Scientist: The target is a DUF1659 domain-containing protein from Bacillota: MPVNAVALNSKLKFQFDGGIDENGKIVTKTKTYSKVKPTATNDDVYAVATSMASMQMLPLVSVRKIEEVELTQE

The starting antibody Fv is: VH: EVQLVESGGGVVQPGGSLRLSCAASGFTVLLHLMHWVRQAPGKGLEWVSVILPLTDEAYYADSVKGRFSISRDDSKNSLYLQMNSLRTEDTALYYCAKPGFVENRSTGYYYAYLDVWGQGTTVTVSS VL: QSVLTQPPSASGTPGQRVTISCSGSSSNTGFKAVNWYQQLPGTAPKLLIYSNNKRASGVPDRFSGSKSGTSASLAISGLQSEDEADYYCAASLDGGSFVFGGGTKLTVL

Backbone model:
């Protein structure tokens, strides 16, 4: 009995370097975009994500794609 | 070749509405940040709005926030600006623009510039 | 509020070198990159310089840009009559918006 996997909308989570606070602790700024269409390739998603990073004045540290998959059987 | 063609400008009375269109060719609007910029007669350039790729999230200049709405139709590869509650100070030539960006991987900085512009469409708000 | 200040006008004669300044206020967050646009009479703006000093495709070498701190400059050497236009500096801001300078009308005498 085959199980079908249906991709749901993805999230893109950006982390930016916020420098160091007054106590010497590393500060990060996080920006998350929801409802990213699940059908884009990782190359296309990364290309889009780096252009979206241009909207922030802080240096980009990382970009993560968070995927959700619904499992069904029919 | 990348091209942008605006349309939908016209003359309206204060309080009226107008919908601008920007037809794109040579690239896919869904995969790009897209901007509206305007220029009042005899004045400089003013940024109006941006829409993000893939998410439909949008941002606006304070002068138009709550009155203007940017959108796109992926099937027509087109960008739109719905303008409501128009005021005489909204009188301008309206451009759509496609950005480029500079990537500096050694520092992690990214920043944008407005690369390709359409020829604009004129909006006149007068009694 | 972020502001880019340009002189309202500039002039030169053919063959001369002209510079146009673009200053950010000290209260701004500081601009990482300044772009320059040329607007010929009756036409749309055209990208001239991006990333402070990089020429857009098809832009002649006589156009050059520089940036130091919060100040940027566009230089036009070997001035020609077709350079008569409005010139705008611009920068992207946090949140994805842009700020434009007020523009400089260049007259070629």
């Amino acid at each position: 009995m085959p199980v079908n996997a249906v991709a749901l909308n993805s999230k893109l989570k950006f982390q930016f370097d916020g420098g160091i606070d007054e106590n010497g602790k590393i500060v990060t700024k996080t920006k998350t975009y929801s409802k990213v269409k699940p059908t884009a390739t990782n190359d296309d998603v990364y290309a889009v994500a780096t252009s979206m990073a241009s909207m922030q004045m802080l240096p980009l540290v990382s970009v993560r794609k968070i995927e959700e998959v619904e499992l069904t059987q029919e | 070749e990348v091209q942008l063609v605006e349309s939908g400008g016209g003359v309206v009375q204060p309080g009226g509405s107008l919908r601008l269109s920007c037809a794109a060719s040579g690239f896919t609007v869904l995969l790009h940040l897209m901007h509206w910029v305007r220029q009042a007669p005899g004045k400089g350039l003013e940024w109006v709005s941006v829409i993000l790729p893939l998410t439909d999230e949008a941002y606006y200049a304070d002068s138009v926030k709550g009155r203007f709405s940017i959108s796109r139709d992926d099937s027509k590869n087109s960008l739109y600006l719905q303008m409501n509650s128009l005021r005489t100070e909204d009188t301008a030539l309206y451009y759509c623009a496609k950005p480029g960006f500079v990537e500096n991987r050694s520092t992690g900085y990214y920043y944008a510039y407005l690369d390709v512009w359409g020829q604009g469409t004129t909006v006149t708000v007068s009694s | 509020q972020s502001v880019l200040t340009q002189p309202p006008s500039a002039s030169g004669t053919p063959g001369q070198r002209v510079t146009i300044s673009c200053s950010g206020s000290s209260s701004n967050t500081g601009f990482k990159a300044v772009n320059w646009y040329q607007q010929l009479p009756g036409t749309a703006p055209k990208l001239l310089i991006y990333s402070n000093n990089k020429r857009a495709s098809g832009v002649p070498d006589r156009f050059s840009g520089s940036k130091s701190g919060t100040s940027a400059s566009l230089a036009i050497s070997g001035l020609q009559s077709e350079d008569e236009a409005d010139y705008y500096c611009a920068a992207s801001l946090d949140g994805g918006s842009f700020v434009f300078g007020g523009g400089t009308k260049l007259t070629v005498l």

Colleague: Every structure and binding outcome here is a computed prediction, with no measurement behind it.

Scientist: Numbering sequentially along each chain, I'll use H: for heavy, L: for light and no prefix for the target. The first mutant combines H:Leu33 to Trp with H:Tyr111 to Lys. The leucine rests against Ser51 and Met55, and the tyrosine grazes Ser54. Does the pair strengthen binding?

Colleague: No, predicted binding gets weaker, and the complex has no reliable pose. Tryptophan may crowd the target's helix, but the lysine could also be responsible. The starting design remains our template, the best so far.

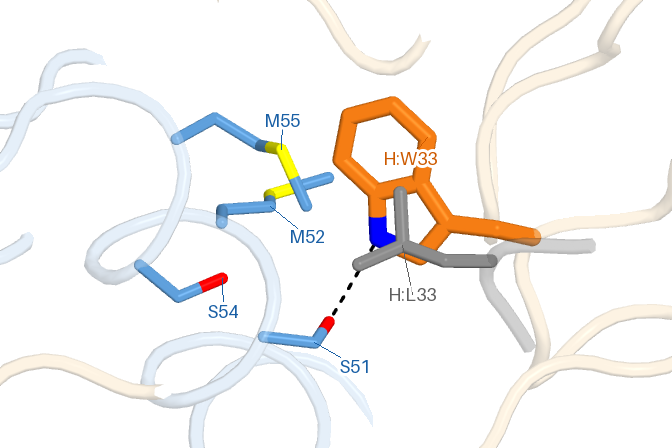
H:Leu33 to Trp near Ser51, Met52, Ser54 and Met55, with the old side chain gray, the new one orange and the target blue. Each close-up shows one of several predicted models, with close polar atoms joined by dashes; the description keeps to bonds found in a majority of the models.

Scientist: L:Asp94 in CDR-L3 forms a salt bridge with Lys29, touches Met57 and hydrogen-bonds to its backbone. Say whether L:Asp94 to Glu raises binding.

Colleague: It doesn't; predicted binding is flat, so the template stands. Glutamate preserves those interactions and also reaches Gln56. Either acid seems able to do the job.

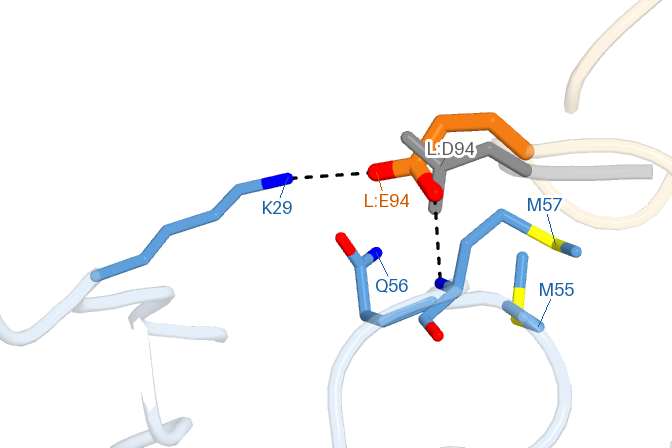
L:Asp94 to Glu beside Lys29, Gln56 and Met57.

Scientist: H:Gly108 in CDR-H3 makes a backbone hydrogen bond with Leu60. Suppose H:Gly108 to Arg were present. Would this become a poorer binder?

Colleague: No, a better one in the predictions, and it becomes the template. Arginine retains the backbone bond, lies against Pro59 and forms a salt bridge with Asp17, while neighboring H:Tyr109 picks up Met57. The added contacts plausibly steady the loop here.

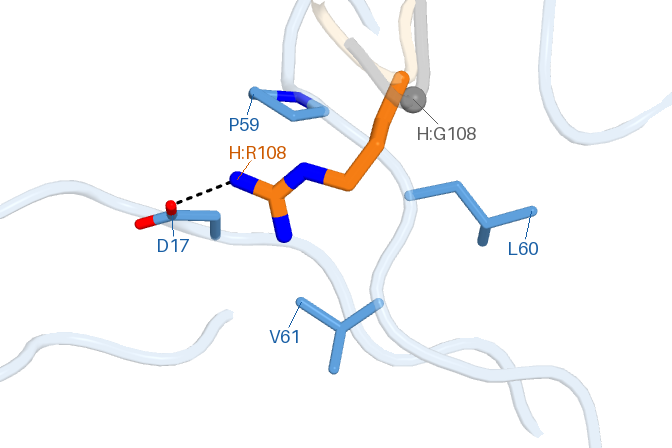
H:Gly108 to Arg with Asp17, Pro59 and Leu60.

Scientist: H:Thr55 in CDR-H2 just brushes Ser34, and L:Thr29 has no lasting target contact. Is the mutant with H:Thr55 to Arg and L:Thr29 to Ser worse than the template?

Colleague: Yes, it is predicted to be worse, so we drop it. Arginine meets Tyr33 and hydrogen-bonds to the Thr32 backbone, but H:Leu52 and H:Glu57 lose Tyr33, and H:Pro53 loses Met52. The serine stays clear of the target. I suspect arginine disturbs the loop's fit, though it isn't tested alone.

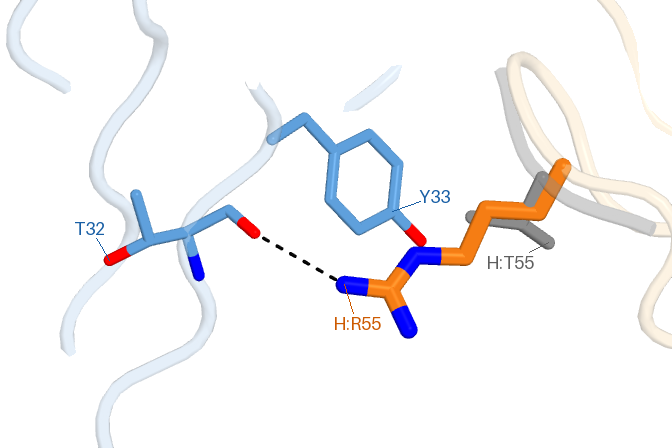
H:Thr55 to Arg near Thr32 and Tyr33, with the old binder laid onto the new pose.

Scientist: H:Thr107 skims Pro59, and L:Gly30 skims Met57. How does H:Thr107 to Ser with L:Gly30 to Asp fare?

Colleague: About equally in the model, leaving the template unchanged. Serine still skims Pro59, and aspartate finds no steady partner. Both positions seem peripheral.

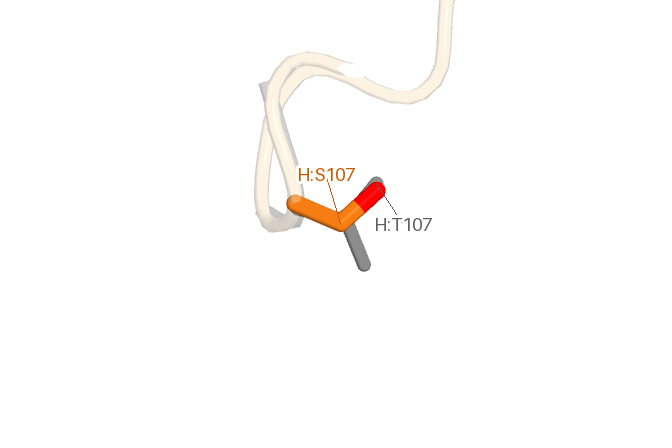
H:Thr107 to Ser, with no target residue close enough to be drawn.

Scientist: L:Gly96 in CDR-L3 has only slight contact with Met55 in this template. L:Gly96 to His: keep or toss?

Colleague: Toss; predicted binding worsens sharply. No trustworthy pose emerges, so contacts can't explain it. Perhaps a polar ring is poorly accommodated beside the methionine.

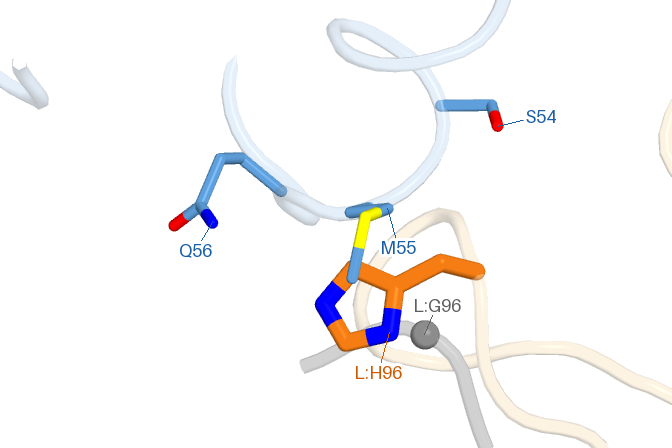
L:Gly96 to His near Ser54, Met55 and Gln56, with the mutant laid onto the earlier pose.

Scientist: Back to H:Leu33 in CDR-H1, against Ser51 and Met55. Does H:Leu33 to Tyr strengthen the hold on the target?

Colleague: No, predicted binding gets much weaker, and we discard it. The binder's placement becomes uncertain, as it did with the tryptophan-containing mutant. This mutation stands alone, which strengthens the inference that a large aromatic doesn't fit here.

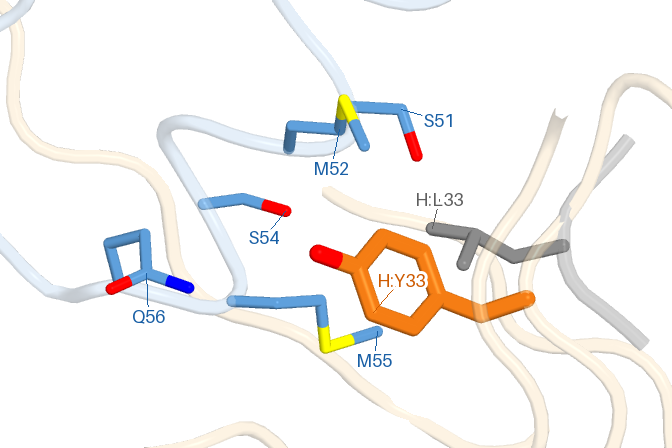
H:Leu33 to Tyr near Ser51, Met52, Ser54, Met55 and Gln56.

Scientist: H:Thr55 still brushes Ser34, while H:Tyr109 covers Met57, Leu58 and Pro59. Say whether H:Thr55 to Leu with H:Tyr109 to Met raises binding.

Colleague: It does, by prediction, and both enter the template. Leucine nestles against Tyr33 and Val36, and methionine keeps the tyrosine's partners. Both are nonpolar side chains on largely nonpolar surfaces. The leucine's new packing is a tempting explanation, but we can't divide the credit.

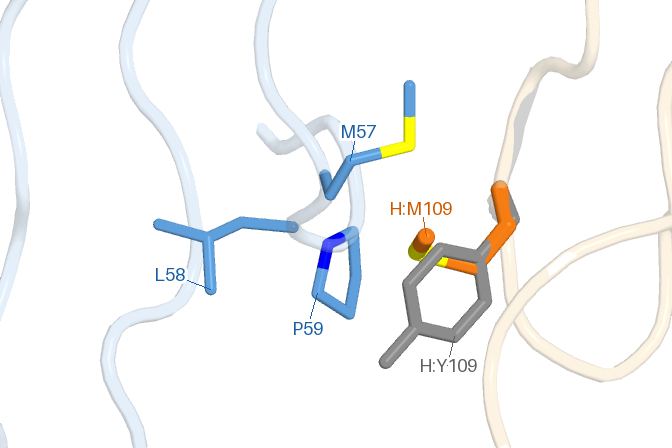
H:Tyr109 to Met against Met57, Leu58 and Pro59.

Scientist: H:Leu54 in CDR-H2 now sits among Val36, Ala40, Val45 and Val48, with a backbone hydrogen bond to Lys37. Would H:Leu54 to Tyr make a poorer binder?

Colleague: Yes, a far poorer one in the model, so leucine stays. Tyrosine gains a hydrogen bond to Asp44 but gives up Val36 and the Lys37 bond, and H:Leu31 loses Val48. The hydrophobic pocket seems sized for leucine, and a new polar contact doesn't repay the disruption.

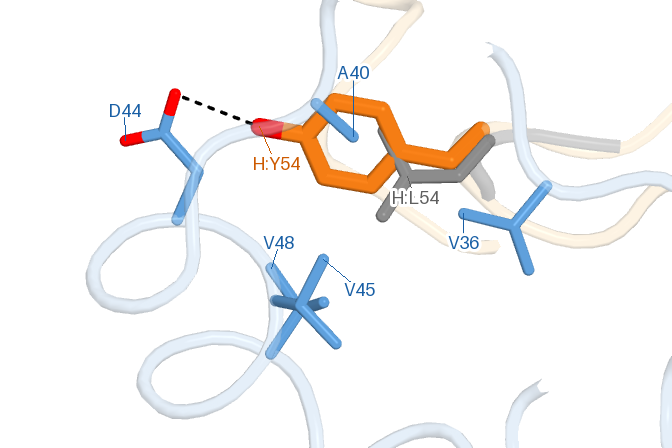
H:Leu54 to Tyr among Val36, Ala40, Asp44, Val45 and Val48.

Scientist: H:Tyr59 in CDR-H2 leans on Met55. Is the H:Tyr59 to Leu mutant worse than the template?

Colleague: No, it is predicted to be equivalent, and tyrosine stays. Leucine hardly reaches Met55, suggesting that this contact contributes little.

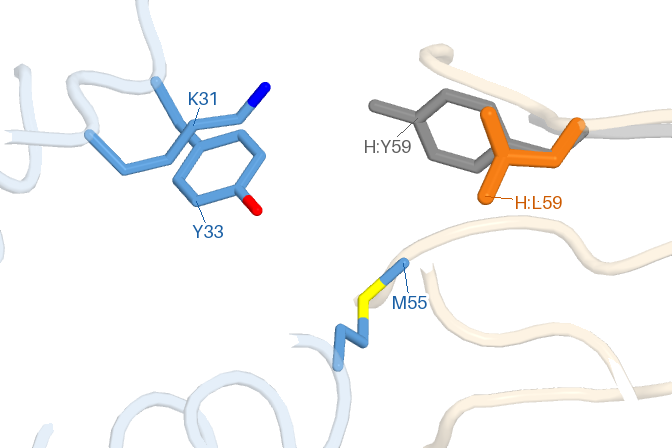
H:Tyr59 to Leu near Lys31, Tyr33 and Met55.

Scientist: H:Arg108 pairs with Asp17, touches Pro59 and bonds to Leu60 through its backbone. How does the reversion, H:Arg108 to Gly, fare?

Colleague: Predicted binding is about equal, and the template keeps arginine. Glycine retains only the backbone bond. So the side chain that helped earlier looks dispensable once H:Leu55 and H:Met109 are present, and the contacts don't reveal why.

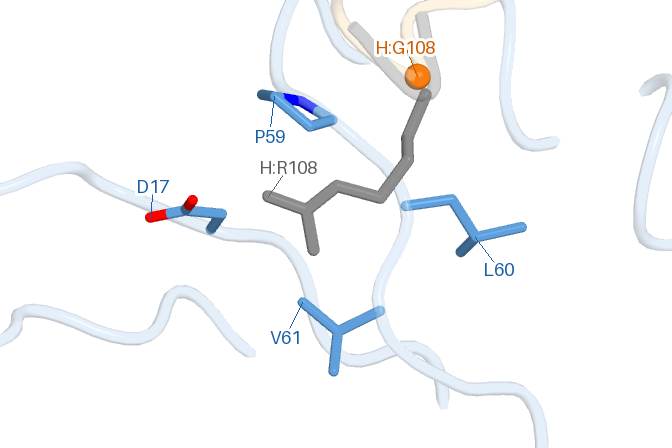
H:Arg108 to Gly with Asp17, Pro59 and Leu60.

Scientist: H:Leu54 fills its valine-lined pocket, and L:Gly95 makes a backbone hydrogen bond with Met55. H:Leu54 to Gln with L:Gly95 to Phe: keep or toss?

Colleague: Toss; modelled binding falls steeply. Glutamine only grazes Lys35, Val36, Lys37 and Val48, while phenylalanine preserves the Met55 bond. A polar amide probably serves this greasy pocket badly, although the phenylalanine may share the blame.

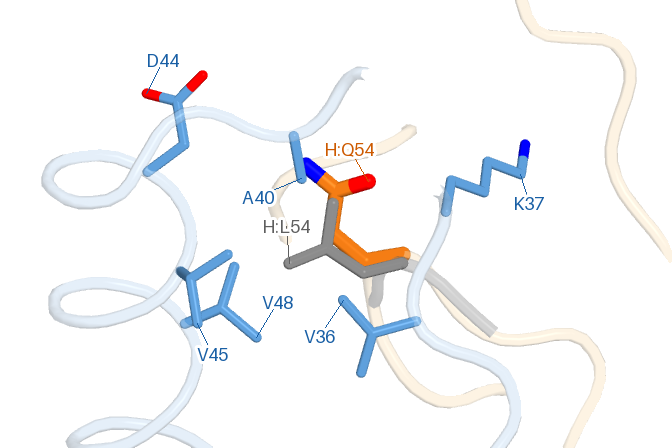
H:Leu54 to Gln near Val36, Lys37, Ala40, Val45 and Val48.

Scientist: H:Tyr59 contacts Met55, and L:Ser92 lightly touches Met57. Does H:Tyr59 to Phe with L:Ser92 to Tyr strengthen binding?

Colleague: No, it is expected to weaken it, so neither is kept. Both new rings touch Met55, and L:Lys32 gains a bond to the Gln56 backbone. However, L:Gly95 loses its Met55 bond and H:Met109 loses Leu58. Since H:Tyr59 tolerated leucine, I lean toward crowding by L:Tyr92, without proof.

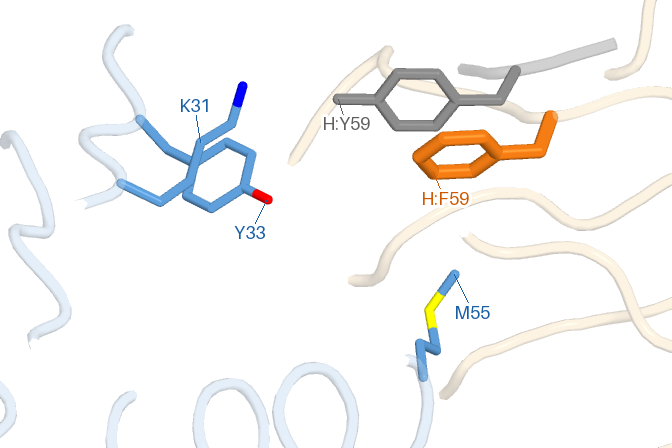
H:Tyr59 to Phe near Lys31, Tyr33 and Met55.

Scientist: H:Leu31 in CDR-H1 lies against Asp44 and Val48. Say whether H:Leu31 to Trp raises binding.

Colleague: It doesn't; it lowers predicted binding, and we pass on it. Tryptophan keeps those partners and adds Ala40, but H:Leu54 loses its Lys37 bond and H:Leu55 loses Val36. The larger ring seems to nudge CDR-H2 out of its seat.

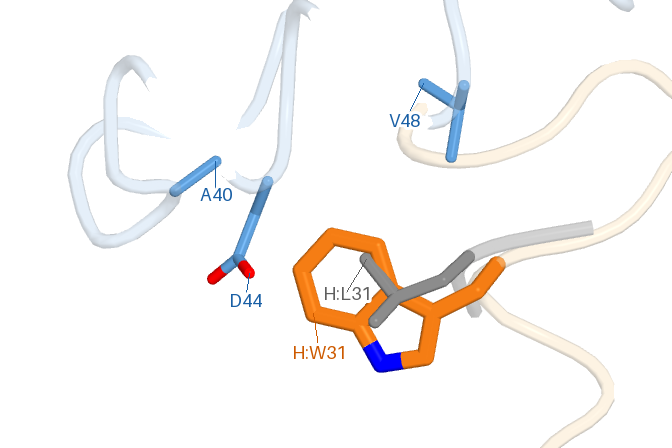
H:Leu31 to Trp beside Ala40, Asp44 and Val48.

Scientist: H:Asp56 in CDR-H2 forms a salt bridge with Lys37. Suppose we make H:Asp56 to Trp. Is the binder poorer?

Colleague: Yes, the prediction is poorer, so aspartate stays. Tryptophan lies along Lys35 and Lys37 but cannot pair with their charges, and H:Leu54 trades Val36 for Asp44. Either the lost salt bridge or that shift could account for it.

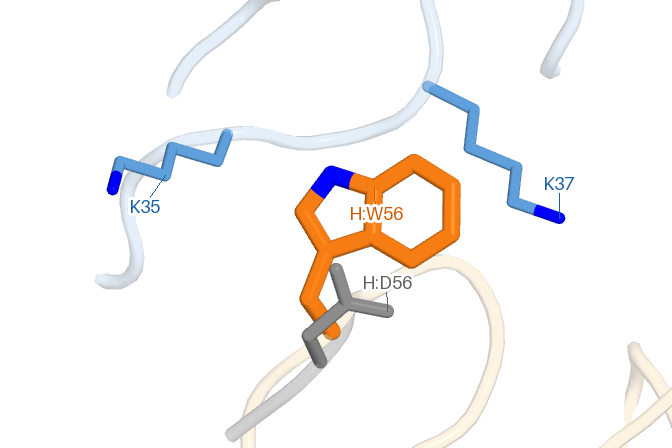
H:Asp56 to Trp beside Lys35 and Lys37.

Scientist: L:Gly96 still makes only glancing contact with Met55. Is the L:Gly96 to Trp mutant worse than the template?

Colleague: No, it is predicted to be better, and it becomes the template. Tryptophan spreads across Tyr33, Met52, Met55 and Gln56. H:Phe101 gains Thr50, and H:Ala112 and L:Lys32 engage Ser54, while H:Leu52 and H:Tyr59 release Met55 and L:Asp94 loses its Met57 backbone bond. Given the histidine result, just adding a ring isn't enough. The broad, mostly nonpolar indole probably suits this methionine-rich patch.

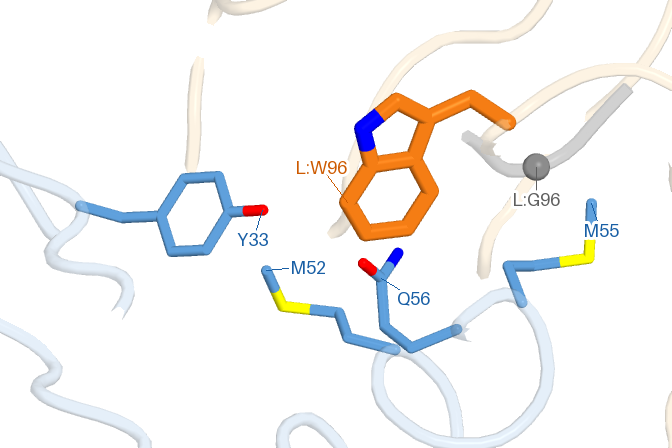
L:Gly96 to Trp with Tyr33, Met52, Met55 and Gln56.

Scientist: L:Trp96 covers that patch, and L:Gly95 now only brushes Met55. How does L:Gly95 to Val with L:Trp96 to Leu fare?

Colleague: Far worse in the predictions, with no dependable pose, so the template holds. Leucine may cover too little surface, or branched valine may strain a turn that glycine allows. The pair can't distinguish these.

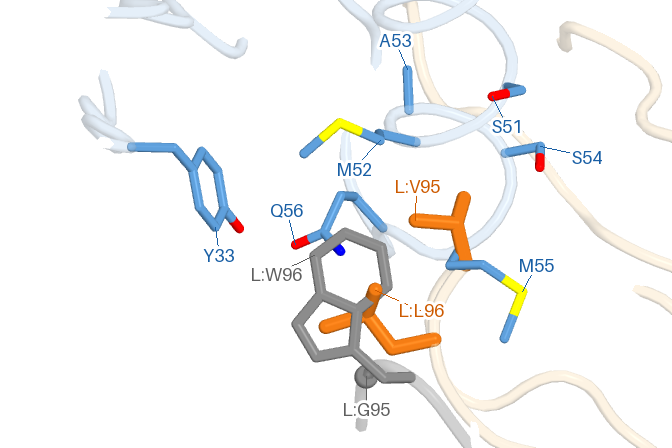
L:Gly95 to Val and L:Trp96 to Leu near Tyr33 and Ser51 through Gln56, with the mutant laid onto the earlier pose.

Scientist: Which design is best overall?

Colleague: The one carrying H:Thr55 to Leu, H:Gly108 to Arg, H:Tyr109 to Met and L:Gly96 to Trp. It is predicted to bind far better than the start, with moderate confidence in its interface.

Its sequence is: VH: EVQLVESGGGVVQPGGSLRLSCAASGFTVLLHLMHWVRQAPGKGLEWVSVILPLLDEAYYADSVKGRFSISRDDSKNSLYLQMNSLRTEDTALYYCAKPGFVENRSTRMYYAYLDVWGQGTTVTVSS VL: QSVLTQPPSASGTPGQRVTISCSGSSSNTGFKAVNWYQQLPGTAPKLLIYSNNKRASGVPDRFSGSKSGTSASLAISGLQSEDEADYYCAASLDGWSFVFGGGTKLTVL

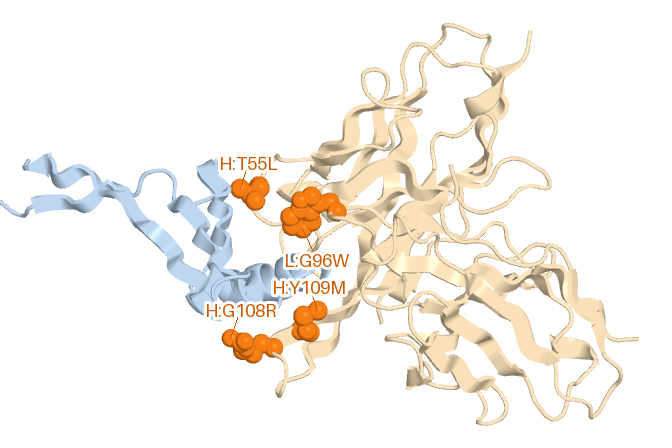
The whole final complex, with the target pale blue, the binder pale orange and side chains that differ from the start as orange spheres.

Scientist: What does this target want from a binder?

Colleague: The predictions favor well-fitted nonpolar side chains along its helix and the flanking strand and loop. Leucine suits H:54, among Val36, Ala40, Val45 and Val48, and H:31 beside it. Tryptophan at L:96 covers Tyr33, Met52 and Met55. H:Leu55 against Tyr33 and Val36 and H:Met109 along Met57 to Pro59 are favored as a pair. H:Phe101 and H:Tyr110 lie on the helix around Thr50 and Ser54, though neither is varied.

Among polar features, the predictions favor keeping aspartate at H:56 near Lys37 and the backbone bond from H:54 to Lys37. The bond from H:108 to Leu60 persists with glycine or arginine, while the Asp17 salt bridge appears optional in the later template tested. Either acid serves at L:94.

They disfavor large aromatics at H:31, H:33, H:54 and H:56, and histidine at L:96. Glutamine at H:54, arginine at H:55 and replacing L:Gly95 are suspect, but appear only alongside other mutations. Above all, new contacts tend not to improve predicted binding when they unseat CDR-H2 from Tyr33, Val36 and Lys37.